The target was a fasciclin domain-containing protein from Bacteroidota. Its site spanned helices and loops, with several lysines beside a hydrophobic patch.

Target sequence: DHKTLVTAVQTAGLVDVLSNAGPFTVFAPTDAAFGALPKGTVEDLLKEKNRDKLTDILQYHVAVAGYPAEVLTDGRILSMVNGGSATISNKDGVIMINDAKVVASVKASNGIVHVIDKVILPKAQ

Starting antibody Fv: VH: EVKLEESGGGLVQPGGSMKLSCVASGFTDFLYGMNWVRQSPEKGLEWVAEITKKDGEIVTYYAESVKGRFTISSDKSKRSVYLQMNNLRAEDTGIYFCSLLNTDFDYWGQGTLVTVSS VL: QAVVTQESALTTSPGETVTLTCRSSTGPDEELLLANWVQEKPDHLFTGLIGGTDDRTPGVPARFSGSLIGDKAALTITGAQTDDEAIYFCALWEPKEIVFGGGTKLTVL

Here is the predicted structure of the unmutated complex.
């Protein structure tokens, strides 16, 4: 259910960094979330010429600290690994990061994974 | 050299059926973004359907205007892509092109005319 | 449903550089904008030029290049030739469809 994310992480050369670093919080889009992007987007991002762009997007899905769901309070601003920030909304237990809904949370040995229903994107420059 | 050649167009009454064919030559795997696109005076160029391989599996996509009525398919042994068109309407009239549209290439055939008229 | 907008007509001269643009009404994710460009000459002769925004199709002259400029996809012809007089369509990639623009008539005088 996360094949696209795994392929992207491998292509960007981030497997070892994410495996060893911690504590992190990873906001992991599902394959359906990637499918909501324009057709061809993933294939284009996986090209060598787009490696820096792919890395920037992937790093935007990782927060620099451990954030279990119970601390994702409404209005909280998270610092992301790419240097950007993302905004949490939490209304009646529905947690959003930017416009993506957190649909599940899983603790891992080196951090926390929040499954999200949309790919979140850094601001363009 | 890549070459795409359509056939199967003609005159058909509303409600009828027609099958278009596209023969591809000059590349080893034509299932990376094979599309049907049609051109009419009213709508200009309109994408119709795509057949492609994604993660080893054949995937198809359809424009909303044709979903449920048209079926795109392929026959790898004949290097062919097909468009089965059922329940045809006047607004389906146009020149139908097969096209290899992917993020690396953009190749087009010569087109085949489909006229849906009483 | 997205609407893809192109200039209706542009005029240039042989040897000049001209840029055609293409944008989507649904906006603005310019970092994810993908476009193909195709040339139409009489009678309905389509020649693909650019895939994936900036990848020139093999055999297409180097004077054709694709890029992004802000929220628009762009096709640039560097050193236009009289044979470049044609209609140019862009196609923008959407989540489950491809949407074509109305075409730009390029005149080379």
């Amino acid at each position: 259910d996360h094949k696209t994310l795994v392929t992207a992480v491998q292509t960007a050369g981030l497997v070892d960094v994410l495996s060893n670093a911690g504590p992190f919080t990873v906001f992991a889009p599902t394959d359906a979330a990637f499918g909501a992007l324009p057709k061809g987007t993933v294939e284009d991002l996986l090209k060598e010429k787009n490696r820096d762009k792919l890395t920037d997007i992937l790093q935007y899905h990782v927060a620099v600290a451990g954030y279990p769901a119970e601390v994702l309070t409404d209005g909280r601003i998270l610092s992301m690994v790419n240097g950007g920030s993302a905004t949490i909304s939490n209304k009646d237990g529905v947690i959003m990061i930017n416009d993506a809904k957190v649909v599940a949370s899983v603790k891992a040995s080196n951090g926390i994974v929040h499954v999200i229903d949309k790919v979140i994107l850094p601001k363009a420059q | 050299e890549v070459k795409l050649e359509e056939s199967g167009g003609g005159l058909v009454q509303p409600g009828g059926s027609m099958k278009l064919s596209c023969v591809a030559s000059g590349f080893t795997d034509f299932l990376y973004g094979m599309n049907w696109v049609r051109q009419s005076p009213e709508k200009g160029l309109e994408w119709v359907a795509e057949i492609t391989k994604k993660d080893g599996e054949i995937v198809t996509y359809y424009a909303e205007s044709v979903k449920g009525r048209f079926t795109i398919s392929s026959d790898k042994s004949k290097r062919s892509v097909y468009l089965q068109m059922n329940n045809l309407r006047a607004e389906d009239t146009g020149i139908y092109f097969c096209s290899l549209l992917n993020t690396d290439f953009d190749y087009w055939g010569q087109g085949t005319l489909v006229t849906v008229s009483s | 449903q997205a609407v893809v907008t192109q200039e209706s007509a542009l005029t240039t001269s042989p040897g000049e550089t001209v840029t055609l643009t293409c944008r989507s009404s649904t906006g603005p994710d310019e970092e994810l904008l993908l476009a193909n460009w195709v040339q139409e000459k009489p009678d309905h002769l389509f020649t693909g030029l650019i895939g994936g925004t900036d990848d020139r199709t093999p055999g297409v002259p180097a004077r054709f290049s694709g890029s992004l400029i802000g929220d628009k996809a762009a096709l640039t012809i560097t050193g236009a030739q009289t044979d470049d007089e044609a209609i140019y369509f862009c196609a923008l990639w959407e989540p489950k469809e491809i949407v074509f623009g109305g075409g730009t008539k390029l005149t080379v005088l």

Numbering was sequential along each chain; residues without a chain label belong to the target. Initially, heavy-chain Glu50 formed a salt bridge with Lys39, heavy-chain Asp104 with Lys47, light-chain Asp54 with Lys49, and light-chain Asp55 with Lys47 and Lys49. All structures and outcomes came from computational prediction, not laboratory measurement.

## Mutant 1

Heavy-chain p.Leu101Ile changed a residue without steady contacts, while light-chain p.Glu31Leu replaced a glutamate that lay against Lys53 and shared a backbone hydrogen bond with it. The mutant came out ahead in the prediction and became the parent. Light-chain Leu31 lost the bond but touched Lys53 and Pro122, suggesting that this surface suited a nonpolar side chain, although neither swap was tested alone.

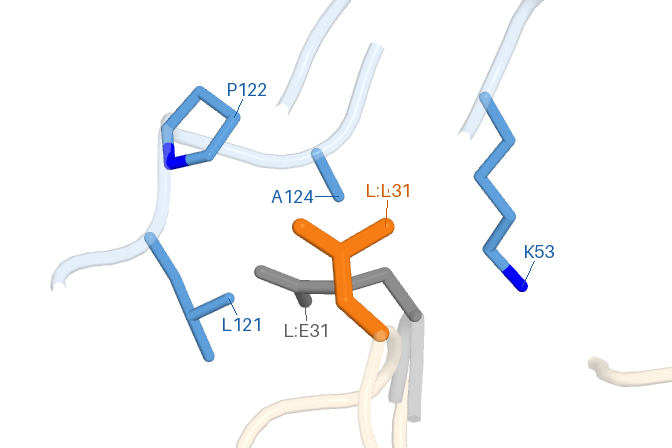
Light-chain p.Glu31Leu near Lys53 and Pro122, with the old side chain gray, the new orange and target residues blue. Throughout, dashed lines are the polar contacts of just the one model drawn; a bond that most other predictions lack is treated as absent in the text.

## Mutant 2

Light-chain p.Glu30Ile, p.Leu34Tyr and p.Pro95Glu replaced residues touching, respectively, Ala124; Gly40, Thr41 and Asp44; and Ala36, Leu37 and Pro38. The combination was predicted to be severely damaging. No reliable pose emerged; crowding by tyrosine or charge against a nonpolar stretch may have contributed.

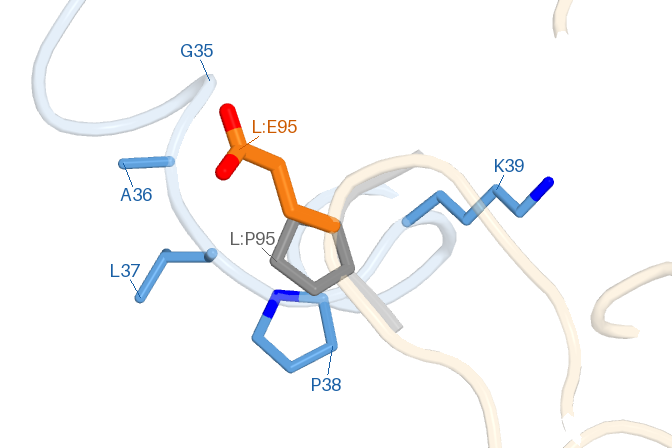
Light-chain p.Pro95Glu beside Ala36, Leu37 and Pro38.

## Mutant 3

Light-chain p.Leu32Ala shortened a residue touching Leu37, Pro38 and Leu121, and light-chain p.Glu94Asp altered one hydrogen-bonded to Lys39, backbone to backbone. The mutant greatly underperformed the parent in silico. It could not be placed confidently, perhaps because alanine left the hydrophobic patch uncovered.

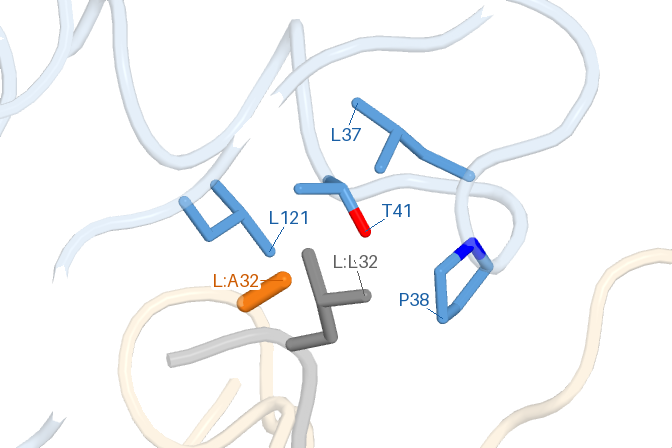
Light-chain p.Leu32Ala with Leu37, Pro38 and Leu121.

## Mutant 4

Heavy-chain p.Thr103Ser changed a residue that touched Gly40 and Asp44 and made a backbone hydrogen bond with Lys47. Light-chain p.Pro95Phe replaced the proline against Ala36, Leu37 and Pro38. A weaker binder was expected. Serine kept only the hydrogen bond and phenylalanine reached only Ala36, so lost packing was a likely cause.

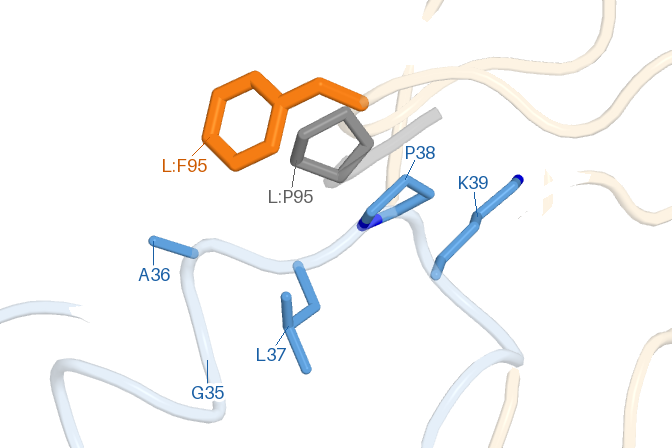
Light-chain p.Pro95Phe near Ala36, Leu37 and Pro38.

## Mutant 5

Light-chain p.Leu34Lys replaced the leucine against Gly40, Thr41 and Asp44, while light-chain p.Asp54Asn neutralized a salt-bridge partner of Lys49. The result was far inferior by the score, with no dependable pose. Both swaps made the binder more positive, which probably suited this lysine-rich site poorly.

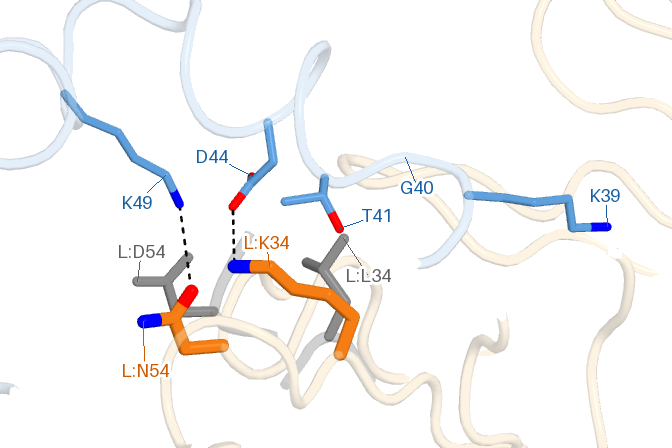
Light-chain p.Leu34Lys and p.Asp54Asn with Gly40, Asp44 and Lys49.

## Mutant 6

Heavy-chain p.Lys54Leu changed a residue grazing Glu43, and light-chain p.Trp93Ala removed a ring resting on Lys39 and Gly40. The pair was predicted to be advantageous and was carried forward. The leucine still grazed Glu43, the alanine only brushed Pro38 and Lys39, and light-chain Pro95 lost Pro38. These contacts did not explain the gain.

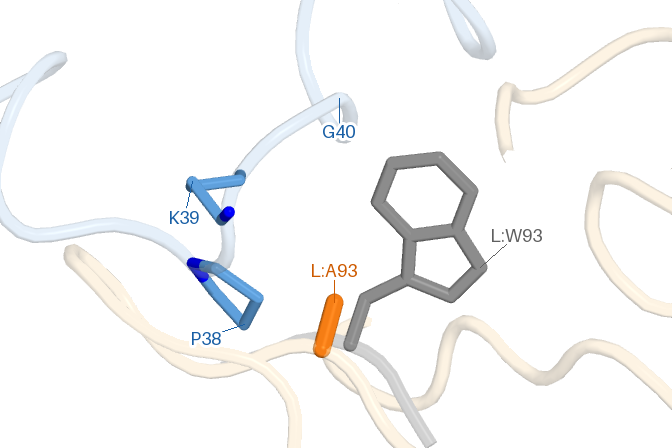
Light-chain p.Trp93Ala beside Pro38, Lys39 and Gly40.

## Mutant 7

Light-chain p.Glu94Ile and p.Glu97Tyr replaced glutamates near Lys39, the first bonded to its backbone and the second just within reach. This mutant came out far behind in the prediction. Its placement was uncertain, but losing negative charge near the lysine may have mattered.

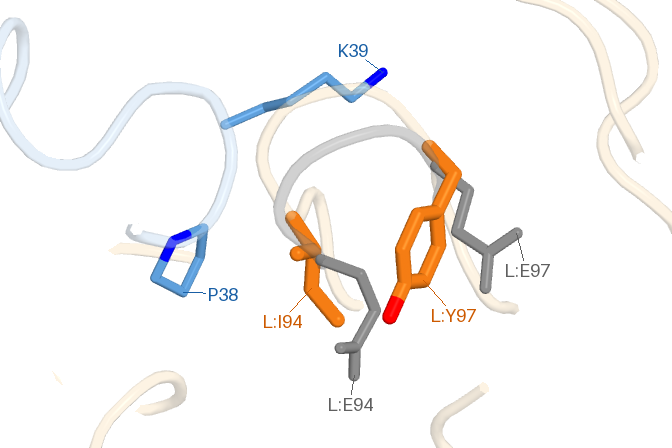
Light-chain p.Glu94Ile and p.Glu97Tyr, overlaid on the parent's pose, near Pro38 and Lys39.

## Mutant 8

Heavy-chain p.Thr103Pro altered the residue contacting Gly40, Asp44 and Lys47. It came with light-chain p.Glu30Pro, at the Ala124 contact, and light-chain p.Leu33Ile, at a position without steady contacts. The mutant outperformed the parent in silico and replaced it. Both prolines preserved the earlier contacts, and heavy-chain Glu50 gained packing against Lys39. Stiffer loops may have helped, though no swap could be credited individually.

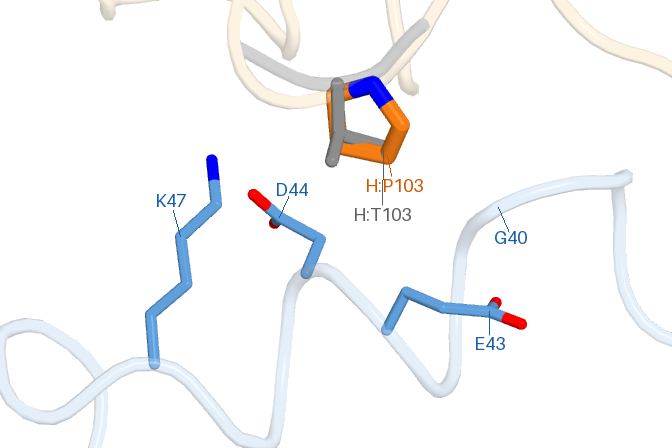
Heavy-chain p.Thr103Pro with Gly40, Asp44 and Lys47.

## Mutant 9

Heavy-chain p.Asn35Met changed a residue with no stable target contact; light-chain p.Leu32Asp replaced the leucine on Leu37, Pro38 and Leu121. The mutant was expected to be a much weaker binder. Aspartate merely skimmed Pro38, and light-chain Leu31 traded Lys53 and Pro122 for Leu45 and Ile57. The hydrophobic patch probably disfavored a charge.

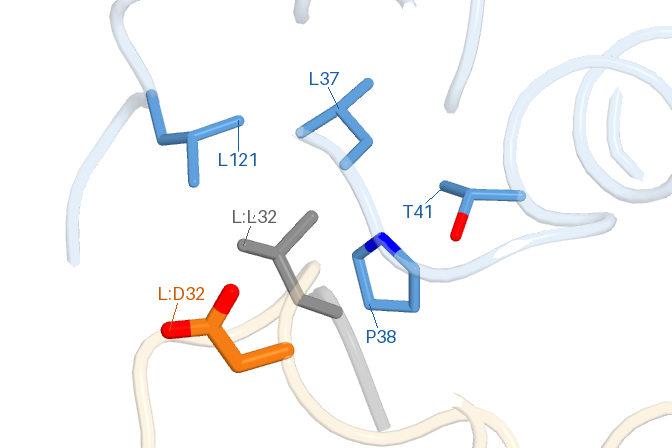
Light-chain p.Leu32Asp near Leu37, Pro38 and Leu121.

## Mutant 10

Heavy-chain p.Tyr32Thr replaced a residue grazing Glu43, light-chain p.Pro30Ala one touching Ala124, and light-chain p.Leu32Phe one covering Leu37, Pro38 and Leu121. Together they were inferior to the parent by the score. Phenylalanine added Thr41, Leu45, Ile57 and Val119, while threonine and alanine held no steady contacts. Those losses, or strain from the larger ring, may have outweighed the extra packing.

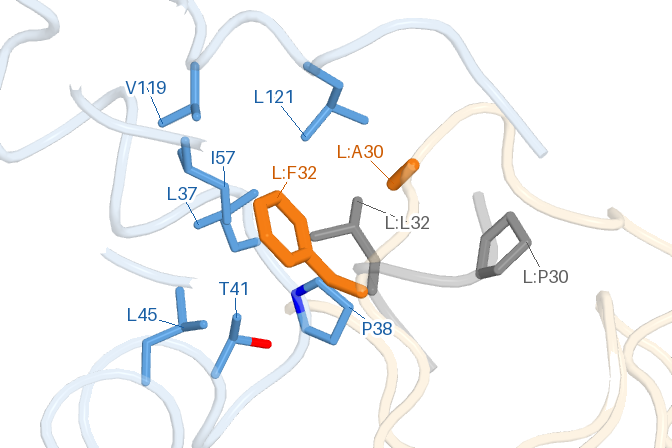
Light-chain p.Leu32Phe and p.Pro30Ala with Leu37, Leu45, Ile57 and Leu121.

## Mutant 11

Light-chain p.Leu34Tyr enlarged the residue against Gly40 and Asp44. Light-chain p.Asp55Glu lengthened the acid that bridged Lys47 and Lys49 close to the like-charged Asp44. The prediction put this mutant far behind. Tyrosine touched Thr41 and Asp44, and glutamate bridged only Lys49, suggesting that both positions were sensitive to size.

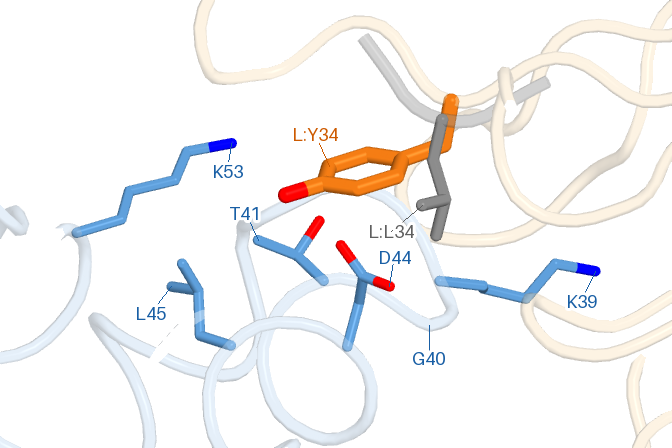
Light-chain p.Leu34Tyr beside Gly40, Thr41 and Asp44.

## Mutant 12

Heavy-chain p.Tyr32Leu and p.Pro103Leu replaced the tyrosine grazing Glu43 and the proline contacting Gly40, Asp44 and Lys47. The mutant underperformed in silico. Heavy-chain Leu32 made no steady contact, while heavy-chain Leu103 kept the backbone hydrogen bond but left Gly40, lying against Glu43, Asp44 and Lys47. Packing around Lys39 also diminished, possibly reflecting a shifted fit.

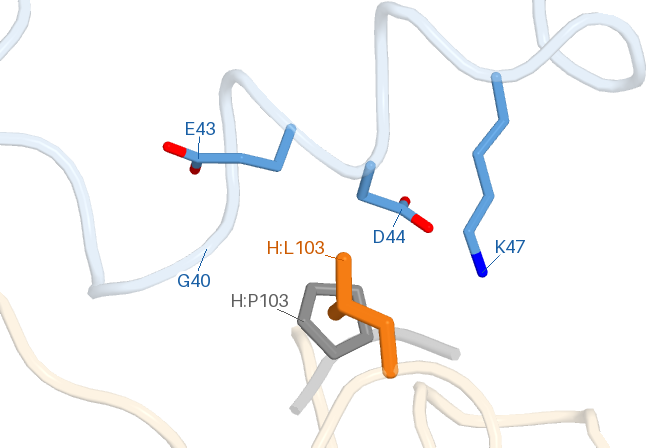
Heavy-chain p.Pro103Leu with Gly40, Glu43, Asp44 and Lys47.

## Mutant 13

Light-chain p.Leu32Met, p.Gly52Arg and p.Ile98Gln changed residues that respectively covered Leu37, Pro38 and Leu121, brushed Asp44, and rested on Lys39. The set was predicted to be highly damaging. Methionine kept its patch and added Thr41, but arginine and glutamine made only marginal contacts, and heavy-chain Pro103 lost Gly40 and Asp44. Arginine's bulk and charge may have disturbed that region.

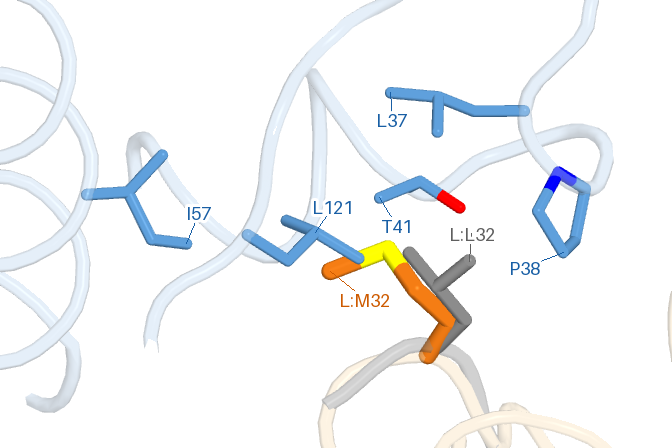
Light-chain p.Leu32Met near Leu37, Pro38, Thr41 and Leu121.

## Mutant 14

Light-chain p.Asp29Met, p.Leu34Arg and p.Lys96Trp replaced residues that respectively touched Leu121, lay against Gly40 and Asp44, and grazed Lys39. Much weaker binding than the parent's was expected. No pose was trustworthy, although a poor fit for arginine would be consistent with the other mutants at light-chain position 34.

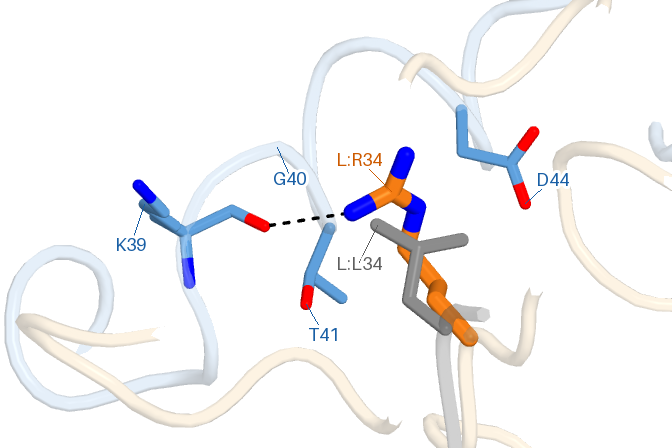
Light-chain p.Leu34Arg beside Gly40, Thr41 and Asp44.

## Final design and target preferences

Mutant 8 was the best design, far superior to the start by the score. It carried heavy-chain p.Lys54Leu, p.Leu101Ile and p.Thr103Pro, with light-chain p.Glu30Pro, p.Glu31Leu, p.Leu33Ile and p.Trp93Ala.

Final sequence: VH: EVKLEESGGGLVQPGGSMKLSCVASGFTDFLYGMNWVRQSPEKGLEWVAEITKLDGEIVTYYAESVKGRFTISSDKSKRSVYLQMNNLRAEDTGIYFCSLINPDFDYWGQGTLVTVSS VL: QAVVTQESALTTSPGETVTLTCRSSTGPDPLLILANWVQEKPDHLFTGLIGGTDDRTPGVPARFSGSLIGDKAALTITGAQTDDEAIYFCALAEPKEIVFGGGTKLTVL

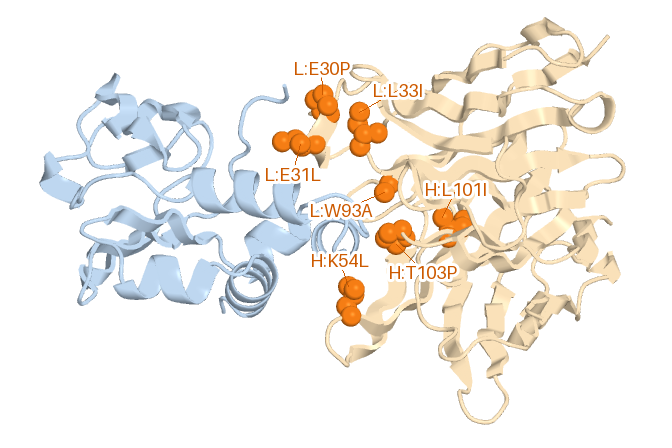
The final complex, with the target pale blue, the binder pale orange and changed side chains as orange spheres.

Because swaps always came in groups, preferences at single positions remained inferences. The predictions favored acids facing the target's lysines: heavy-chain Glu50 and Asp104, and light-chain Asp54 and Asp55, with light-chain Glu94 bonded to the Lys39 backbone. They also favored moderately sized nonpolar side chains, with light-chain Leu31 and Leu32 around Leu121, light-chain Pro95 on Ala36 and Leu37, and light-chain Leu34 and heavy-chain Pro103 over Gly40 and Asp44. Heavy-chain Tyr61 and light-chain Ile98 supplied packing against Lys39.

The predictions disfavored mutants that removed acids near Lys39 or Lys49, put bulk or positive charge at light-chain position 34, or replaced light-chain Leu32 or Pro95, even when the new side chain touched more of the target.